# Mutating a minibinder against a DUF4279 domain-containing protein

The target is a DUF4279 domain-containing protein from Gammaproteobacteria.

Target sequence: MQNYTFKILIRIWHPTIDPKIISDSLNIEPNRTCTSGEQRSTPKGTLLDGVYSETYWYTDPYNRGECASTDYLVEDLIEETVSLLEPHISFMHKLIDDGGRIHLQVSTYGDRNYAIELSPSMLQRLSSLKISYLQDVY

Starting minibinder: SFFDDESDGQILISIGPRGRNHEVEVPSNSPKARKIAYEVKDFLMEQESIDDLDQLIKSVVPLLEDLTGSKFESEKLGDGVYLIREIR

Here is the predicted structure of the unmutated complex.
């Protein structure tokens, strides 16, 4: 039995977009945003030198946080997340056409004795949405 | 101090070519230290300007001070490799 913890996030970078437009277009509340050209700061508001060079937006779309592999199949949650985004494919393409980047990030924690499968259909759906799959291993 | 006195209190940050493959090593596998690792990784992803990596990594110091209440200092060990140590 595979026994690991995982987390799924959607991350978006864009040269200039107001991140509120991302939230409104996707109908998803972000966990954090940064706006191109605004003063850099830590999440608690401590000022940093310089301004953001690009807009950043990320979400844990169902606010699940860390998930146990014994409670969820990671492949099912990837499917759920892709299904959430597919109605907005035209907006996703506009983000990319403007020079943006979109990640579906899966972070895994724990023992390395596990496997994650992306079916040919899932790979095609990610490609159609212009989403990069990022595997982040702890 | 935030990290256990028996640890070296050090965080190693390695950023690969094009800023995509960053690793954050923390002093232990404790839940506290693990939380620091992913908070730092999230911060690096959020501020993924590759034009000034030295400035980006120096910005991790105030982040860590916010997260832990401790003081830290950073040191560049090599191209794309940085050490951040807790001041005890």
């Amino acid at each position: 039995m595979q026994n690991y913890t995982f987390k799924i996030l959607i991350r978006i970078w864009h040269p200039t977009i107001d991140p509120k437009i991302i939230s409104d277009s996707l109908n998803i509340e972000p966990n954090r945003t940064c706006t191109s050209g605004e003063q850099r700061s830590t999440p608690k508001g401590t000022l940093l030198d310089g301004v953001y060079s690009e807009t950043y937006w990320y979400t844990d779309p169902y606010n699940r946080g860390e998930c146990a592999s014994t409670d969820y199949l990671v492949e099912d949650l990837i499917e759920e997340t892709v299904s959430l985004l597919e109605p907005h494919i035209s907006f996703m393409h506009k983000l990319i056409d403007d020079g943006g980047r979109i990640h579906l990030q899966v972070s895994t924690y724990g023992d390395r004795n596990y496997a994650i499968e992306l079916s040919p259909s899932m790979l095609q759906r990610l490609s159609s949405l212009k989403i990069s799959y990022l595997q982040d291993v702890y | 101090s935030f990290f256990d006195d028996e640890s070296d209190g050090q965080i190693l940050i390695s950023i690969g070519p094009r800023g995509r493959n960053h690793e954050v090593e923390v002093p232990s596998n404790s839940p506290k230290a693990r939380k620091i690792a992913y908070e730092v990784k999230d911060f690096l992803m959020e501020q993924e300007s590759i034009d000034d990596l030295d400035q980006l990594i120096k910005s991790v110091v105030p982040l860590l001070e916010d997260l832990t209440g401790s003081k830290f200092e950073s040191e560049k060990l090599g191209d794309g490799v940085y050490l951040i140590r807790e001041i005890r």

All structures and outcomes described here are computed predictions rather than experimental measurements.

## 1. Glu48 to arginine

Arginine in place of the binder's loop residue Glu48 leaves the ranking essentially unchanged. Glutamate forms a salt bridge with the target's Arg101, whereas arginine brings a like charge near it and leans against the target's Trp13. The new packing may offset the lost bridge. The starting design stays.

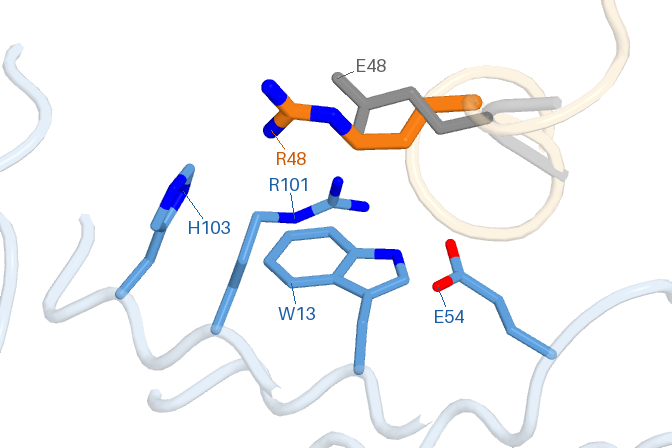
Arginine in place of Glu48 near the target's Trp13 and Arg101, with the old side chain gray, the new one orange and target residues blue. These views use one predicted model apiece and draw its polar contacts as dashes; a bond that most other predictions lack is treated as absent in the text.

## 2. Glu46 to alanine

With alanine in place of Glu46, in the binder's first helix, the mutant ranks about level with the starting design, which is kept. Glutamate lies against the target's Arg32, Cys34 and Tyr56 and pairs with the Arg32 charge. Alanine reaches only Tyr56, but the binder's Glu39 and Asp42 now bridge to Arg32, which may compensate.

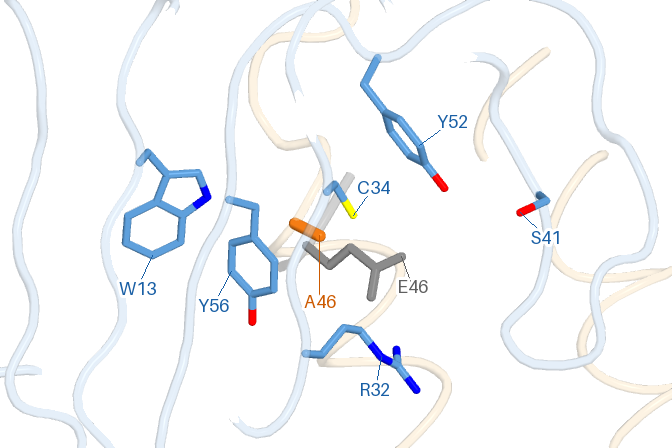
Alanine in place of Glu46, with the target's Arg32, Cys34 and Tyr56.

## 3. Ser59 to tryptophan

Tryptophan in place of Ser59, in the binder's second helix, is predicted to strengthen binding. Serine hydrogen-bonds to the target's Arg40 and touches its Leu48. The indole rests against both and hydrogen-bonds to the target's Asp49, so broader coverage of this loop probably helps.

Elsewhere, the binder's Asn29 engages the target's Tyr109 and its Glu46 hydrogen-bonds to the target's Tyr52, while the binder's Gln47 and Gln55 let go of Tyr52 and Asp49, respectively. Trp59 is carried forward.

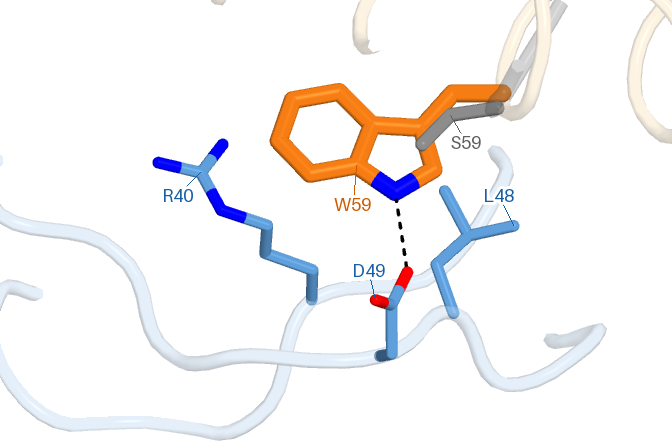
Tryptophan in place of Ser59, with the target's Arg40, Leu48 and Asp49.

## 4. Asp42 to glutamate

Glutamate in place of Asp42, in the binder's first helix, underperforms the best design so far in silico. The salt bridge to the target's Arg11 survives, but a hydrogen bond to its Tyr58 becomes simple packing, and the binder's Asn29 leaves the target's Tyr109. The charge is the same, so the extra length seems to be the problem.

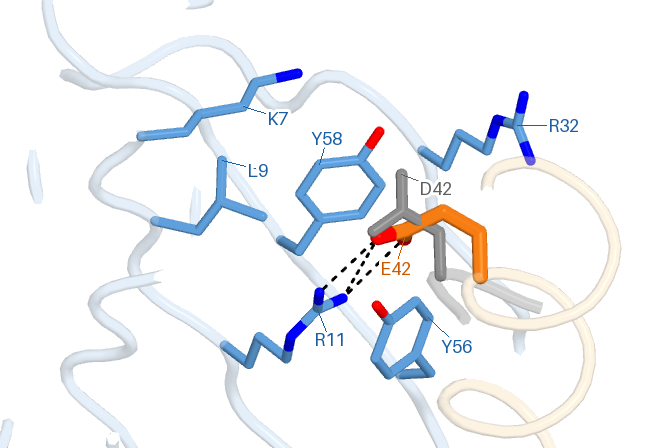
Glutamate in place of Asp42, with the target's Arg11 and Tyr58.

## 5. Asp66 to asparagine

The mutant with asparagine in place of Asp66, in the binder's second helix, ranks lower. Both side chains hydrogen-bond to the target's Thr42 and Thr46, and both residues meet its Lys44 through packing and a backbone hydrogen bond. The contacts do not explain the drop, though a carboxylate may simply suit this lysine-bearing loop better than a neutral amide.

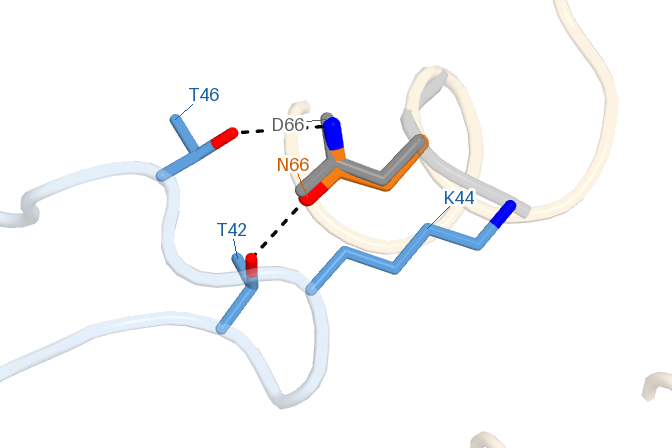
Asparagine in place of Asp66, with the target's Thr42, Lys44 and Thr46.

## 6. Phe43 to tyrosine

Tyrosine in place of Phe43, in the binder's first helix, is predicted to weaken binding. Phenylalanine sits against the target's Leu48, while tyrosine only grazes that residue and the target's Arg40. The added hydroxyl apparently unsettles a snug nonpolar contact, and the binder's Arg34 also loses its salt bridge to the target's Glu66.

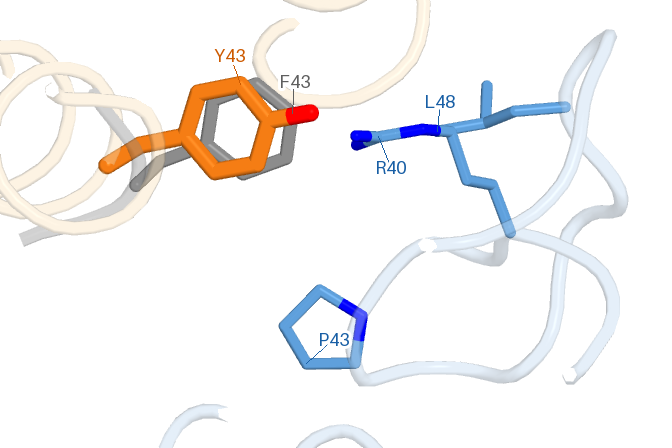
Tyrosine in place of Phe43, with the target's Arg40 and Leu48.

## 7. Tyr38 to lysine

Lysine in place of Tyr38, also in the binder's first helix, lowers the ranking. Tyrosine contacts the target's Tyr138 and Glu66 and hydrogen-bonds to the latter. Lysine lies along the target's Tyr109 and Tyr138 but makes no bridge to Glu66, despite its complementary charge. A rigid ring probably holds the hydrogen-bonding group in position better than a flexible chain.

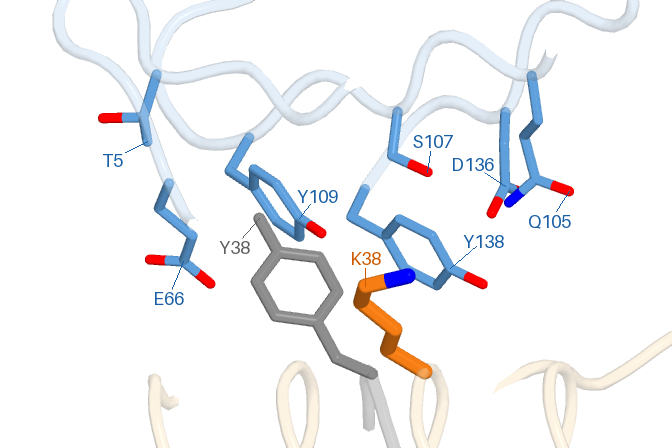
Lysine in place of Tyr38, with the target's Glu66, Tyr109 and Tyr138.

## 8. Glu46 to asparagine

With asparagine in place of the binder's Glu46, the mutant ranks far below the best design so far. It keeps the target's Tyr56 but gives up Arg32, Cys34 and the hydrogen bond to Tyr52. The binder's Glu39 and Asp42 again take over the target's Arg32.

Alanine was tolerated with much the same contacts, so losing the salt bridge cannot be the whole story. That mutant predates Trp59 and the bond to Tyr52, and glutamate may matter more in this newer arrangement.

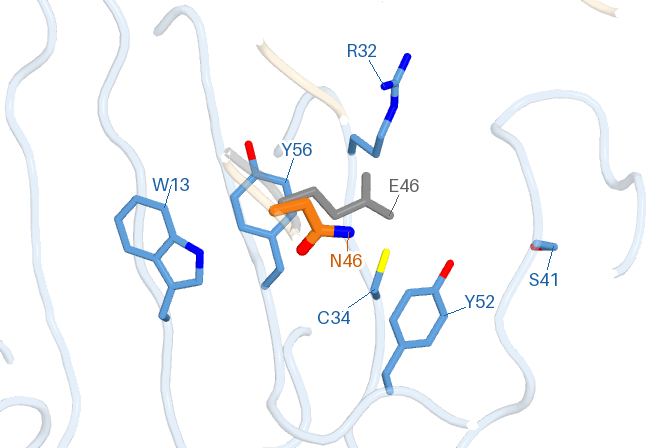
Asparagine in place of Glu46, with the target's Arg32, Cys34, Tyr52 and Tyr56.

## 9. Asp66 to leucine

Leucine in place of the binder's Asp66 is predicted to weaken binding sharply. The hydrogen bonds to the target's Thr42, Lys44 and Thr46 all disappear, leaving a faint brush with Thr46. The series suggests that this loop wants a polar partner, preferably charged: asparagine keeps the bonds and costs less, while leucine offers no hydrogen-bonding side chain.

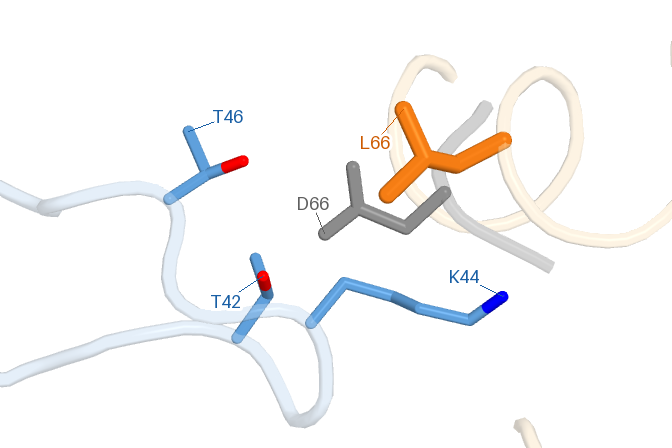
Leucine in place of Asp66, with the target's Thr42, Lys44 and Thr46.

## 10. Glu46 to valine

Valine in place of the binder's Glu46 underperforms in silico. It touches the target's Arg32 and Tyr56 but loses Cys34, the salt bridge and the hydrogen bond to Tyr52, and the binder shifts on the target. Like asparagine, it seems unable to supply the reach and charge that glutamate offers once Trp59 is present.

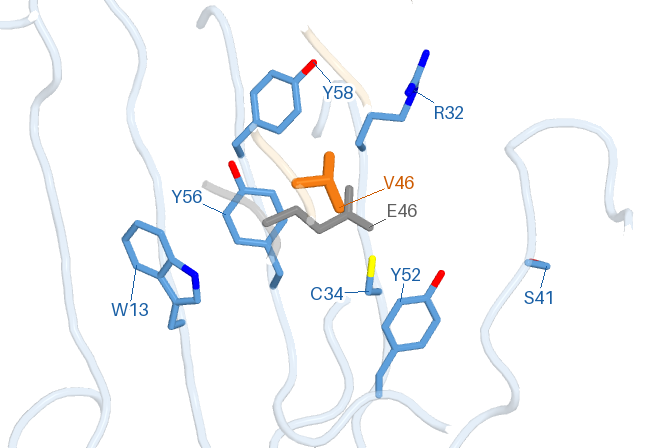
Valine in place of Glu46, with the target's Arg32, Cys34, Tyr52 and Tyr56.

## 11. Glu23 to phenylalanine

Phenylalanine in place of Glu23, in the binder's second strand, outperforms the best design so far in silico. Neither side chain makes a lasting contact with the target, so the interface offers no direct explanation. Phenylalanine favors strands and might steady the binder's fold, but that is conjecture. Phe23 is carried forward alongside Trp59.

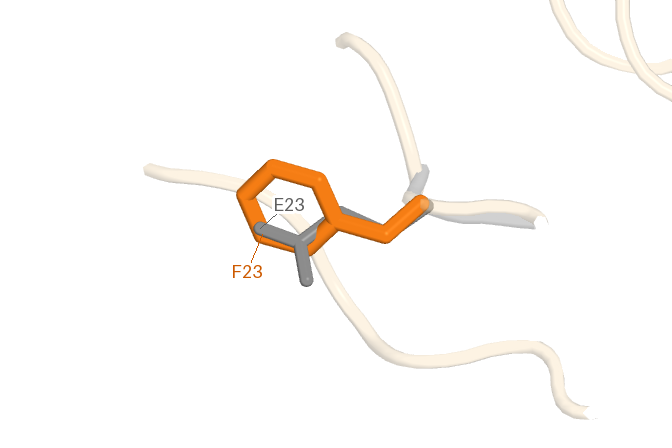
Phenylalanine in place of Glu23, with no target residue near enough to be drawn.

## 12. Asp42 to proline

The mutant with proline in place of the binder's Asp42 ranks lower. The salt bridge to the target's Arg11 is gone, and proline only skims its Tyr138. Proline also lacks the backbone NH that a helix relies on. Together with the glutamate mutant, this suggests that the site prefers a short acidic side chain.

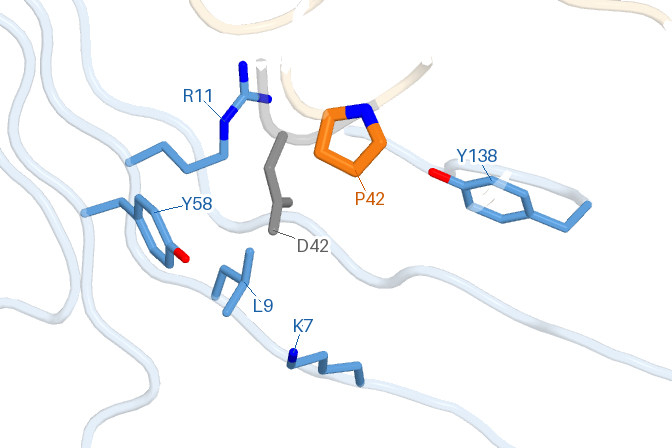
Proline in place of Asp42, with the target's Arg11 and Tyr138.

## 13. Glu48 to arginine

Arginine in place of the binder's Glu48, now alongside Phe23 and Trp59, is predicted to weaken binding. It finds a salt bridge with the target's Glu54 but trades attraction to its Arg101 for a like-charge approach. The binder's Asn21 and Met45 also lose the target's Leu134.

In this design glutamate already touches the target's Trp13, so arginine's contact there is no longer a gain. That may be why a previously neutral mutation now carries a cost.

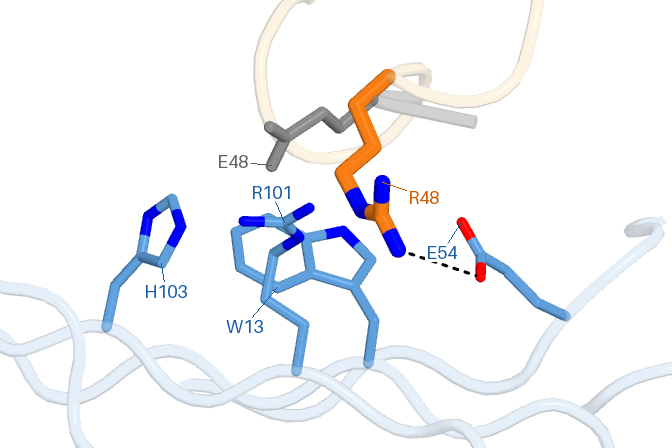
Arginine in place of Glu48, with the target's Trp13, Glu54 and Arg101.

## 14. Tyr38 to glutamate

Glutamate in place of the binder's Tyr38 underperforms in silico. It bridges to the target's Lys7, hydrogen-bonds to its Tyr109 and stays against its Tyr138. However, it puts a negative charge beside the target's Glu66, formerly a hydrogen-bond partner. With both charges ranking lower here, the ring and its bond to Glu66 look like the valuable features.

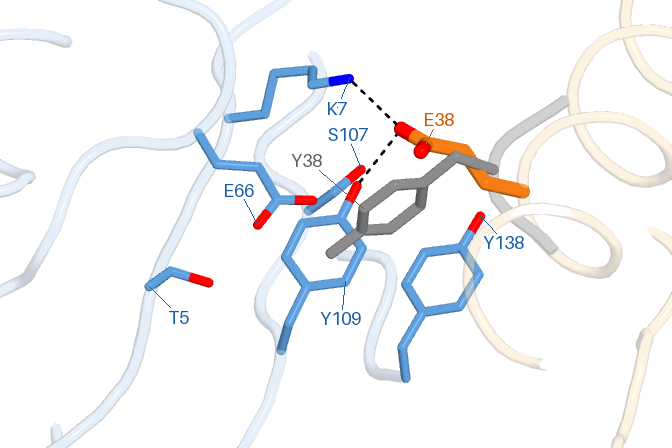
Glutamate in place of Tyr38, with the target's Lys7, Glu66, Tyr109 and Tyr138.

## 15. Phe43 to leucine

Leucine in place of the binder's Phe43 drops the ranking steeply. It loses the target's Leu48 and finds no other stable partner, while the binder's Glu46 loses its packing with the target's Arg32 and its hydrogen bond to Tyr52. Hydrophobicity alone seems insufficient: leucine is probably too short, and tyrosine too long or too polar.

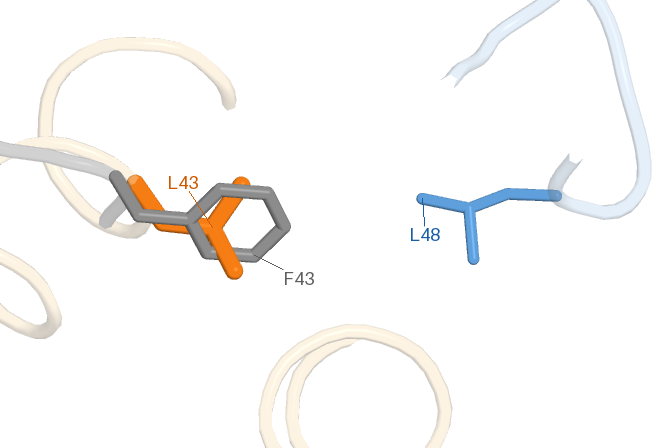
Leucine in place of Phe43, with the target's Leu48.

## 16. Ile50 to leucine

With leucine in place of the binder's loop residue Ile50, predicted binding weakens. Isoleucine rests against the target's Arg40, whereas leucine makes no persistent target contact. The two are isomers, so the position of the branch presumably decides the fit. Ile50 stays.

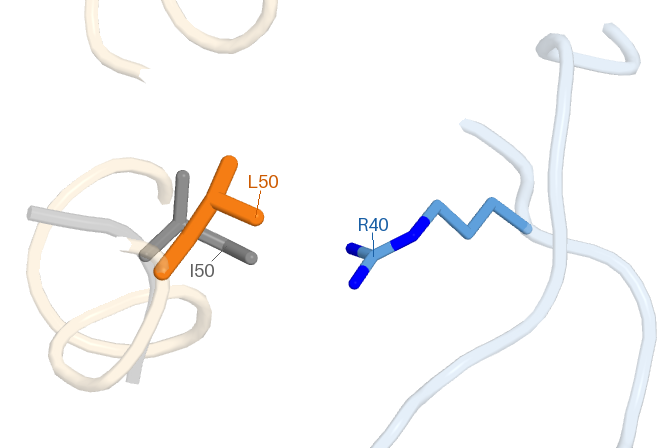
Leucine in place of Ile50, with the target's Arg40.

## The final design

The best design overall carries phenylalanine in place of Glu23 and tryptophan in place of Ser59. It ranks higher than the start, and its interface is predicted with confidence.

Final sequence: SFFDDESDGQILISIGPRGRNHFVEVPSNSPKARKIAYEVKDFLMEQESIDDLDQLIKWVVPLLEDLTGSKFESEKLGDGVYLIREIR

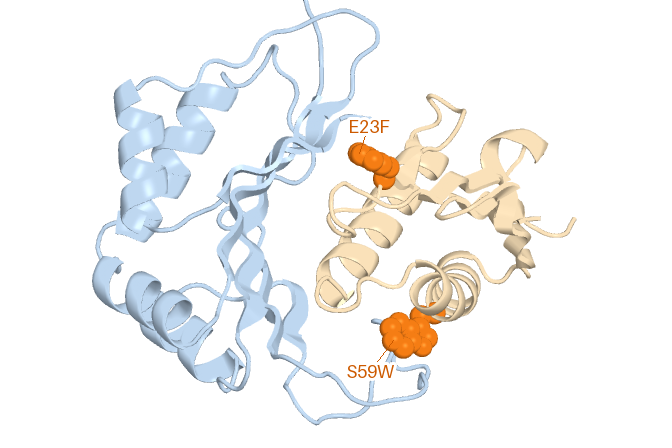
The final complex, with the target pale blue, the binder pale orange and the mutated side chains, Phe23 and Trp59, as orange spheres.

## What the predictions favor for this target

Against the target's loop from Arg40 to Asp49, the predictions favor closely fitted nonpolar side chains from the binder: tryptophan at 59, phenylalanine at 43 and isoleucine at 50. Binder position 66 does best as aspartate, hydrogen-bonding to the target's Thr42 and Thr46.

Across the target's strands, they favor acids facing arginines: the binder's Asp42 with Arg11, its Glu46 with Arg32 and its Glu48 with Arg101. The last two tolerate the tested mutations in the starting design, but not those tried in later ones. Binder position 38 prefers tyrosine, spanning the target's Glu66 and Tyr138. The binder's Lys41 and Met45 also meet the target's Asp136 and Trp13, respectively, though neither is tested. Away from the interface, phenylalanine at binder position 23 helps for reasons that remain unclear.

The predictions argue against like charges beside the target's Arg101 or Glu66, proline at binder position 42, and above all leucine at 43 or 66 and asparagine at 46. Even conservative mutations at 42, 43, 50 and 66 rank lower, so length, shape and charge all appear to matter.